A phenylalanine near the end of the target chain sits among side chains from the binder's framework and all three of its binding loops, the CDRs. The target is an HTH LytTR-type domain-containing protein from Sphingobacteriaceae, and the binder is a nanobody of 118 residues.

Target sequence: MKKLMVSSQESLRLVSCSDILYCKSDNCYTSIFLNNGEELVVCKSLKKISQELNPLLFIRVNQSYLINKDFIKIIDKKNKFIELASSQRIPFTTTISELLSLISANFEI

Starting nanobody: EVQLVESGGRLVRTGGSLRLSCAASGSVSSISMVGWFRQAPGKEREVVALIFIANGVAWHADFVKGRFTISRDNAKNTVYLQMNSLKPEDTAVYYCAAKLYGSPRSYWGQGTQVTVSS

This is the structural model for those sequences.
Amino acid sequence: MKKLMVSSQESLRLVSCSDILYCKSDNCYTSIFLNNGEELVVCKSLKKISQELNPLLFIRVNQSYLINKDFIKIIDKKNKFIELASSQRIPFTTTISELLSLISANFEI
Amino acid sequence: EVQLVESGGRLVRTGGSLRLSCAASGSVSSISMVGWFRQAPGKEREVVALIFIANGVAWHADFVKGRFTISRDNAKNTVYLQMNSLKPEDTAVYYCAAKLYGSPRSYWGQGTQVTVSS
């Protein structure tokens, strides 16, 4: 099980990828939102965080958001947002076809 | 844990119609989405259609667009694939699969054979 190392000034923490709901870019920082409601802030770009995460589990849905496929509850085609199990709504800029193709790859054979 | 059972596959003529059923049992309240997949002899398994259980939003692959429709009946814990205007190219074993919220694991049915003859 792949883990993300999250460092702060005073501590180093290992976070399981399966506990991460989504990541959001905020200027030069990235916020990592956990399924338990906790927010971790790191001084790393979303691109760098994405490279450290399991690419079969996370997808980049726009410039600002990286989401965990396993927590997708609803895809709203009309308003072009993804609703996660936490009820967080995240807009996507990919086509519906591209998004669902990435999601369908999450089915293991 | 979830168990899926497909049914409805049979021999049909070109241009005919068929409805497949995928009955779910077990932890059915945890299912986030269901997909229909197919595998023809000598080919890789491919996605046909997906449906999100909470709001019924569906997606269909381009090669079945306009001919196949995925739907759900949450009261019966069953997902359907209505197949119209069938072609010989649609001949395959059809599988349903489910994803559960927050789980990396997929649950698969045993498959049902669809054969389209000229």

Numbering runs sequentially along each chain, without an antibody scheme. All structures and effects on binding are computed, not measured.

That phenylalanine, target Phe107, lies against binder Met33, Phe37, Leu50, Ala97, Lys99, Ser106 and Trp108. Nearby, CDR2 covers a hydrophobic patch that includes target Ile72, Ile74, Ile75 and Leu100, while CDR3 makes polar contacts with target Asp70. Each trial mutates the binder, working from the best design so far.

## Trial 1: positions 57 and 99

If we put glutamine in place of Val57 and glycine in place of Lys99, the starting design is predicted to remain the better binder by far. Val57 in CDR2 rests on target Lys77, while Lys99 in CDR3 forms a salt bridge with target Asp70 and lies against Phe107. Glycine can fill neither of the lysine's roles, a plausible cost, but the variant has no reliable pose and either mutation may contribute.

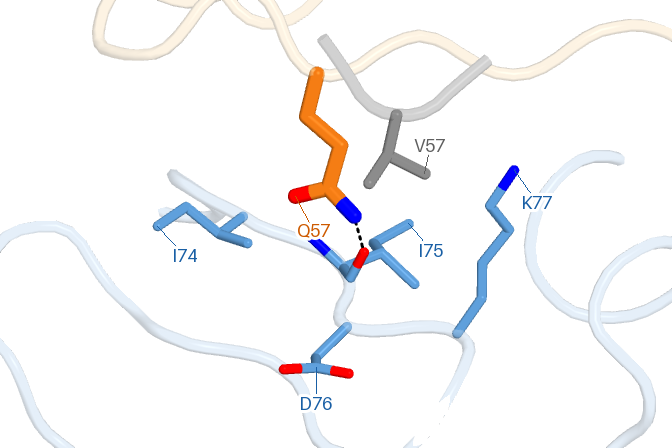
Glutamine (orange) in place of Val57 (gray), with target Ile74, Ile75, Asp76 and Lys77 in blue. Dashes in these pictures mark polar contacts in a single prediction; the text follows the consensus of the predictions, so the two can differ.

## Trial 2: position 33

The variant with leucine in place of Met33 shows essentially unchanged predicted binding. This CDR1 methionine touches target Ile103 and Phe107, whereas leucine reaches only Phe107. One hydrophobic side chain apparently stands in for the other, and with nothing gained, methionine stays.

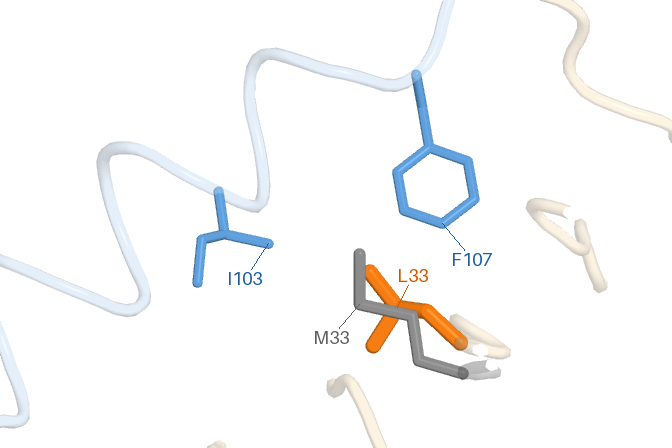
Leucine in place of Met33, beside target Ile103 and Phe107.

## Trial 3: positions 101 and 104

I'd call glutamate in place of Tyr101, with lysine in place of Pro104, a loss for predicted binding. Tyr101 leans on target Lys73, and Pro104 only grazes target Asp70, Asn106 and Glu108. Removing an aromatic ring and a backbone-stiffening proline may unsettle CDR3, though the new contacts are too uncertain to tell.

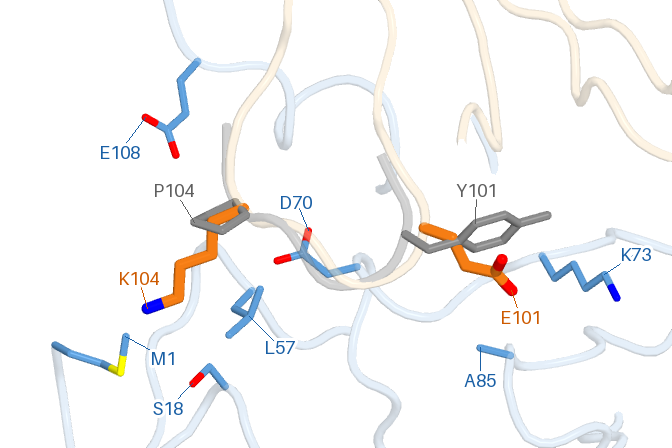
Glutamate in place of Tyr101 and lysine in place of Pro104, with target Asp70, Lys73 and Glu108.

## Trial 4: positions 52 and 97

With tryptophan in place of Phe52 and valine in place of Ala97, the nanobody is expected to bind far less tightly than the best design so far. Phe52 in CDR2 nestles against target Ile72, Ile75 and Leu100, and Ala97 meets target Phe107. Both replacements are larger, so crowding at either site is possible, but no dependable pose confirms it.

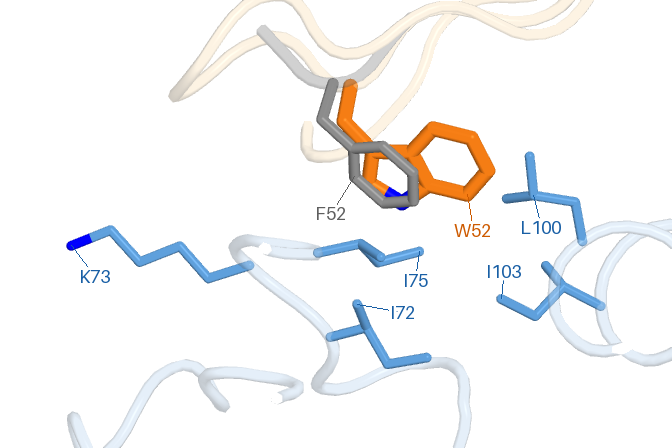
Tryptophan in place of Phe52, near target Ile72, Ile75 and Leu100.

## Trial 5: positions 52 and 102

Consider the binder carrying leucine in place of Phe52 and tyrosine in place of Gly102, which is predicted to underperform the best design so far. Gly102 makes a backbone-to-backbone hydrogen bond with target Asp70, and a bulky residue may disturb that geometry. Leucine meanwhile removes the ring from the hydrophobic patch. The variant cannot be placed confidently, and the two effects are not separated.

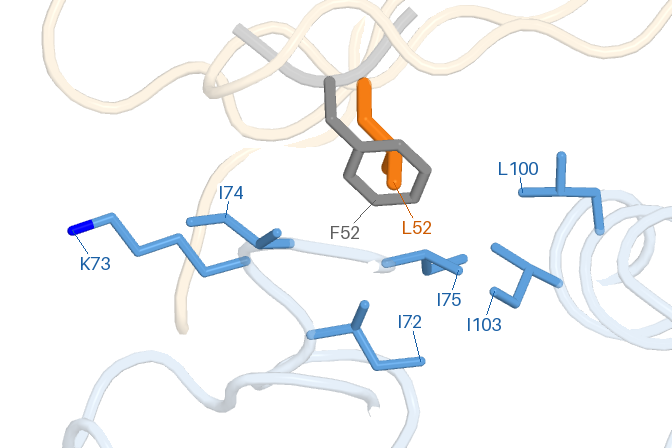
Leucine in place of Phe52, with target Ile72, Ile74, Ile75 and Leu100.

## Trial 6: positions 33 and 54

If we put tyrosine in place of both Met33 and Ala54, the variant roughly matches the best design so far in computed binding. Tyr33 keeps the contacts with target Ile103 and Phe107 and adds a hydrogen bond to Asn106. Tyr54 retains target Ile74 but loses Lys73. Binder Ser32 also gains a hydrogen bond to the backbone of target Ile72, and binder Leu50 reaches target Ile103. Added contacts need not improve a design, and neither mutation is kept.

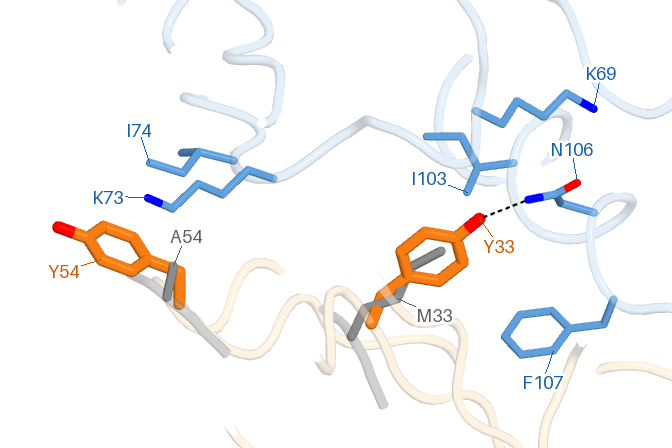
Tyrosines in place of Met33 and Ala54, with target Lys73, Ile74, Ile103, Asn106 and Phe107.

## Trial 7: position 52

The variant with glycine in place of Phe52 shows much poorer predicted binding. The side chain that covers target Ile72, Ile75 and Leu100 is gone, and no convincing pose emerges. Lost hydrophobic packing is a likely cause, perhaps along with a floppier loop.

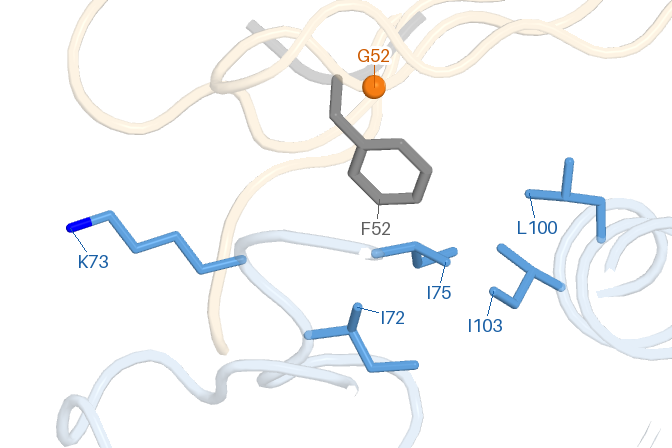
Glycine in place of Phe52, near target Ile72, Ile75 and Leu100.

## Trial 8: positions 58 and 97

I'd call leucine in place of Ala58, with serine in place of Ala97, a setback for modelled binding. Ala58 hardly reaches target Lys77, while Ala97 sets its methyl group against target Phe107. A hydroxyl may suit that nonpolar spot poorly, but the variant's placement is uncertain and the leucine could also be responsible.

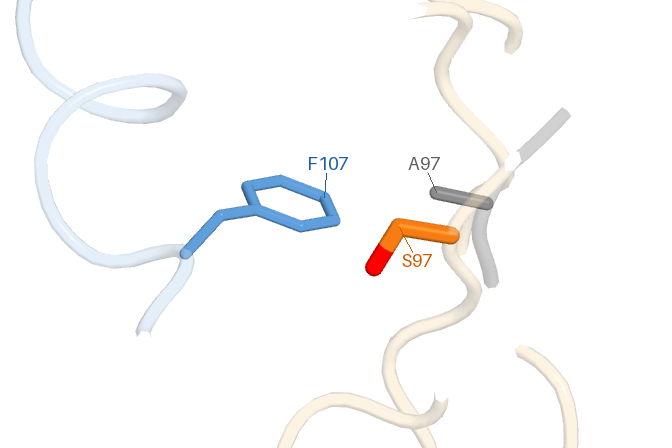
Serine in place of Ala97, beside target Phe107.

## Trial 9: positions 55 and 98

With arginine in place of Asn55 and valine in place of Ala98, binding is expected to be weaker than for the best design so far. Asn55 rests on target Ile74, and Ala98 just brushes target Phe107. Arginine might be unwelcome along a target stretch bearing Lys73 and Lys77, though without a trustworthy pose this is conjecture, and valine may share the blame.

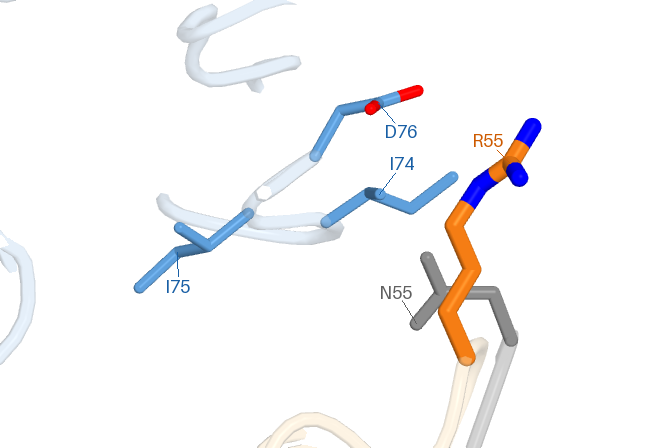
Arginine in place of Asn55, with target Ile74, Ile75 and Asp76.

## Trial 10: position 52

The binder carrying glutamine in place of Phe52 falls far short of the best design so far in predicted binding. Its contacts are unresolved, but a polar amide is a poor chemical match for target Ile72, Ile75 and Leu100. Together with the glycine result, this suggests that the patch needs nonpolar cover.

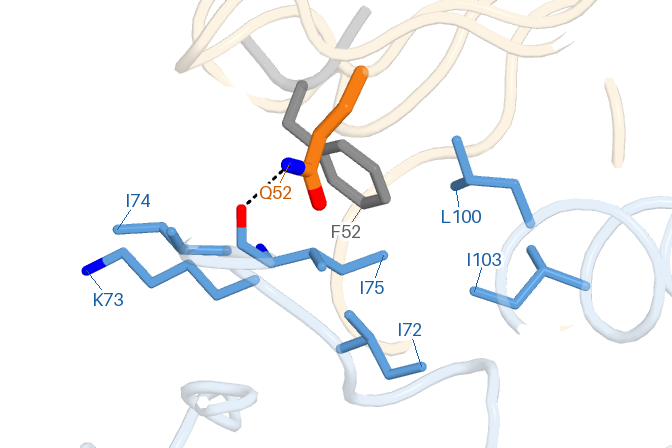
Glutamine in place of Phe52, near target Ile72, Ile75 and Leu100.

## Trial 11: position 55

If we put leucine in place of Asn55, the best design so far, still the starting one, is predicted to bind far better than the variant. Leucine might seem a natural partner for target Ile74, which the asparagine touches, yet it yields no reliable pose. The polar group or shape of asparagine may matter more than extra hydrophobic surface.

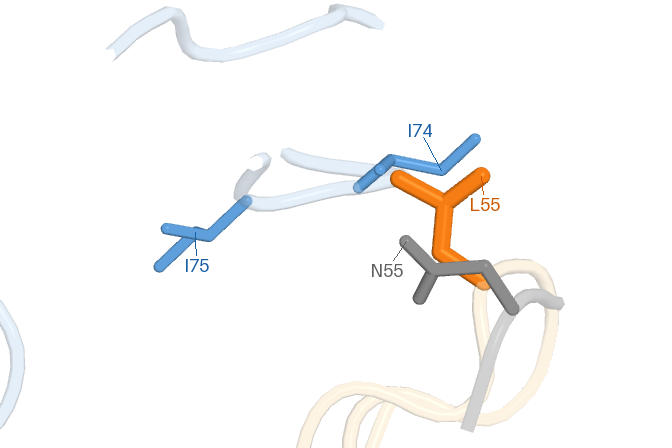
Leucine in place of Asn55, laid onto the earlier design's pose beside target Ile74 and Ile75.

## Trial 12: positions 52 and 103

The variant with leucine in place of Phe52 and aspartate in place of Ser103 shows better predicted binding, and both mutations are carried forward. Leucine stays on the hydrophobic patch, touching target Ile74 and Ile75 where the ring meets Ile72, Ile75 and Leu100. Asp103, like the serine, only skims target Asp70. Binder Tyr101 gains target Phe71 and Ala85, while binder Trp108 loses its packing against target Glu108.

The same leucine appears in the unfavorable pair of trial 5, so its partner mutation evidently matters. Neither mutation here earns the credit alone.

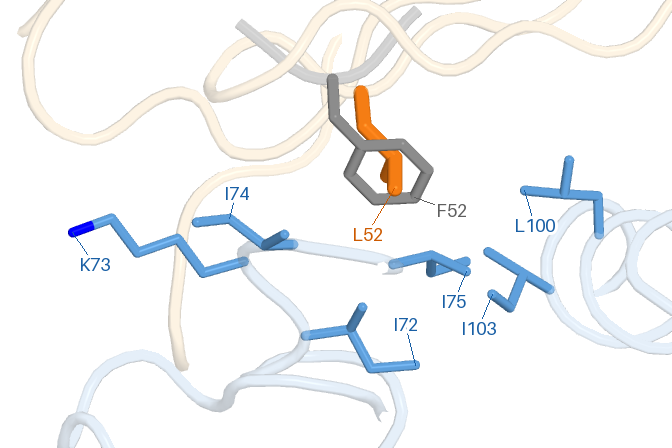
Leucine in place of Phe52, with target Ile72, Ile74, Ile75 and Leu100.

## Trial 13: position 33

I'd call valine in place of Met33 a win for predicted binding, and it joins the best design so far. Valine touches target Ile103 and Phe107, just as methionine does. Elsewhere, binder Pro104 now meets target Met1, and binder Trp108 regains its packing on target Glu108. The compact, branched side chain may let the surfaces settle together in a way that the larger leucine and tyrosine, tried on the starting design, do not.

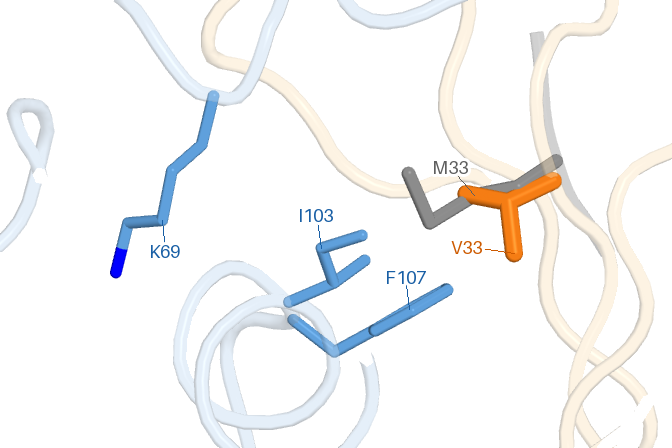
Valine in place of Met33, with target Lys69, Ile103 and Phe107.

## Trial 14: positions 101 and 102

With phenylalanine in place of Tyr101 and lysine in place of Gly102, the nanobody is expected to bind much more weakly than the best design so far. Phenylalanine preserves the contacts with target Phe71, Lys73 and Ala85. Lys102 touches target Phe71 but lacks glycine's backbone hydrogen bond to Asp70. Binder Lys99 also loses its salt bridge to that aspartate, and binder Pro104 leaves target Met1. This points toward the loss of glycine, although the pair does not isolate it.

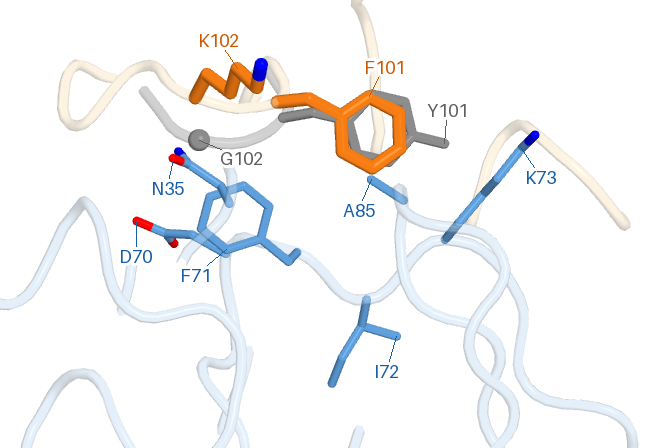
Phenylalanine in place of Tyr101 and lysine in place of Gly102, with target Asp70, Phe71, Lys73 and Ala85.

## Trial 15: positions 99 and 103

Consider the binder carrying methionine in place of Lys99 and arginine in place of Asp103, which trails the best design so far in computed binding. Methionine lies against target Asn106 and Phe107 but cannot form lysine's salt bridge with Asp70. Arg103 remains at the fringe of that target aspartate. The missing charge pair is a reasonable explanation, though the charge reversal at 103 may contribute.

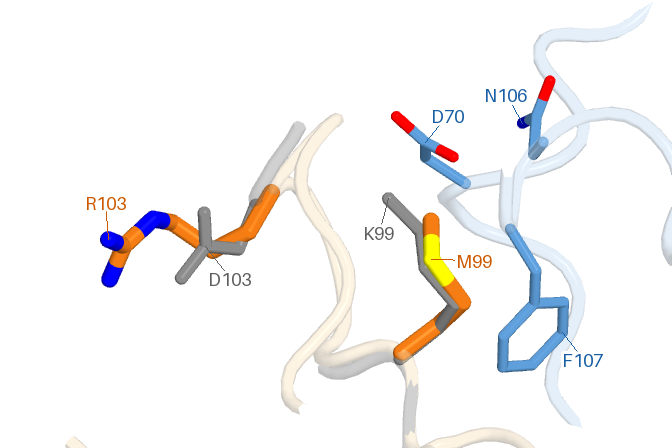
Methionine in place of Lys99 and arginine in place of Asp103, with target Asp70, Asn106 and Phe107.

## Trial 16: positions 32 and 55

If we put glycine in place of Ser32 and aspartate in place of Asn55, the best design so far is overtaken in predicted binding, so both are kept. Ser32 grazes target Ile72, and glycine makes no steady contact. Asp55 rests on target Ile74 and hydrogen-bonds to the backbone of Ile75, as the asparagine does by this stage. Binder Leu50 and Val57 lose target Leu100 and Lys77, respectively. These contacts do not explain the gain, though a negative charge near the target's lysines may help.

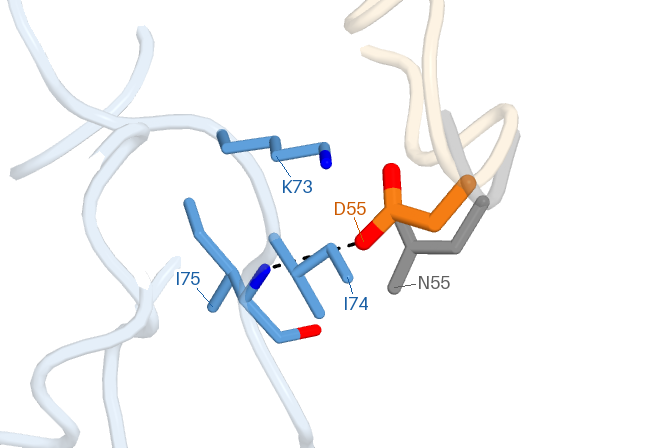
Aspartate in place of Asn55, with target Lys73, Ile74 and Ile75.

## Trial 17: position 103

The variant with glutamate in place of Asp103 shows about the same predicted binding. Both acids make only glancing contact with target Asp70, so the extra length seems to matter little. Aspartate stays.

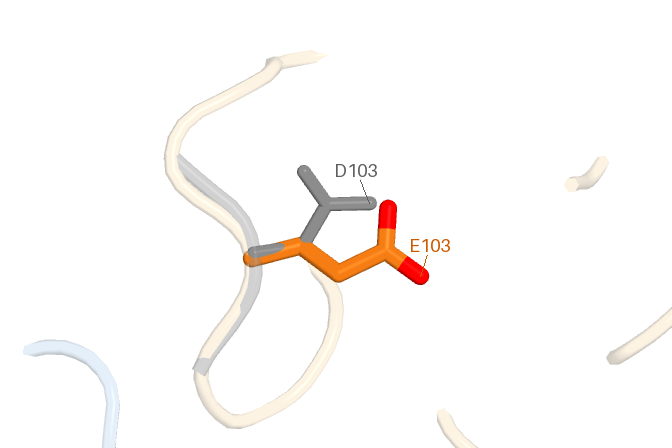
Glutamate in place of Asp103, with no target residue close enough to be drawn.

## Trial 18: position 101

I'd call valine in place of Tyr101 a loss for modelled binding. Tyrosine spans target Phe71, Lys73 and Ala85, whereas valine reaches only Phe71. Binder Trp108 also loses contact with target Phe107. A short hydrophobic side chain apparently cannot replace the broad ring.

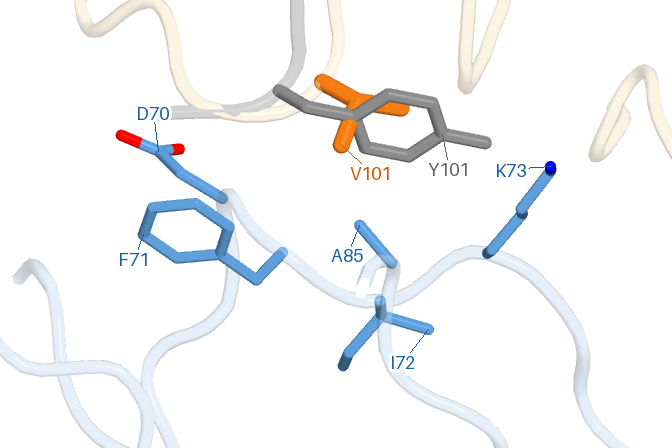
Valine in place of Tyr101, with target Phe71, Lys73 and Ala85.

## Trial 19: positions 52 and 103

With phenylalanine in place of Leu52 and serine in place of Asp103, binding is expected to be far weaker than for the best design so far. Leu52 now sits against target Ile75 and Leu100, and Asp103 hardly meets target Asp70. Restoring the original residues leaves no dependable pose, which supports the pair from trial 12 without showing which member matters more.

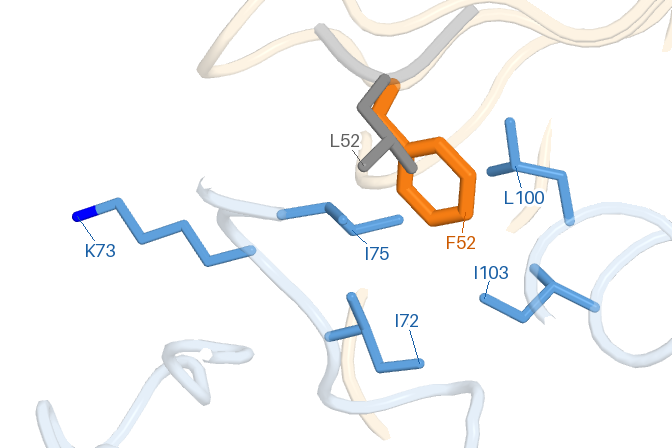
Phenylalanine in place of Leu52, near target Ile72, Ile75 and Leu100.

## What the target wants

The best design overall comes from trial 16 and carries Gly32, Val33, Leu52, Asp55 and Asp103. It is predicted to bind far better than the start, with moderate confidence in the modelled interface.

Final nanobody: EVQLVESGGRLVRTGGSLRLSCAASGSVSSIGVVGWFRQAPGKEREVVALILIADGVAWHADFVKGRFTISRDNAKNTVYLQMNSLKPEDTAVYYCAAKLYGDPRSYWGQGTQVTVSS

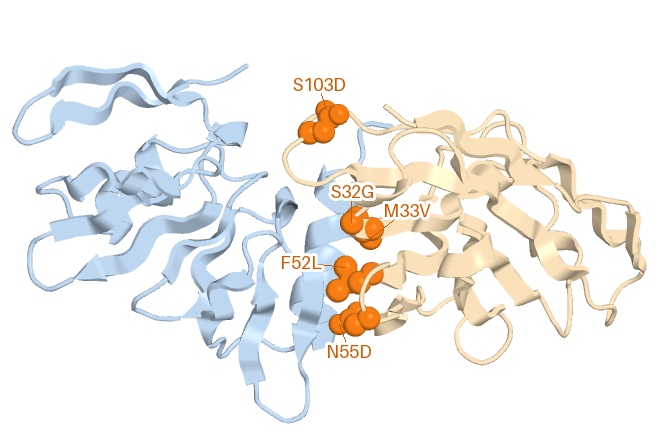
The final complex, with the target pale blue, the binder pale orange and side chains that differ from the start as orange spheres.

The predictions favor a largely nonpolar enclosure for target Phe107, built from binder Val33, Phe37, Leu50, Ala97 and Trp108. Of these, only the compact valine is shown to help on its own. Binder Ser106 and Trp108 add hydrogen bonds to the backbone of target Glu108.

Over target Ile75 and Leu100, they favor a medium-sized hydrophobic residue at binder position 52, with leucine doing best when paired with an acid at 103. Beside target Ile74, they favor a small polar residue at binder position 55, with aspartate doing best in company with Gly32. In CDR3, they favor Lys99 and Gly102 to engage target Asp70, and a broad aromatic ring at 101 to span target Phe71, Lys73 and Ala85.

The clearest things to avoid, each predicted to weaken binding by itself, are glycine or glutamine at 52, leucine at 55 and valine at 101. Paired mutations also caution against tryptophan at 52, enlarging Ala97, and giving up the salt bridge or backbone hydrogen bond to target Asp70.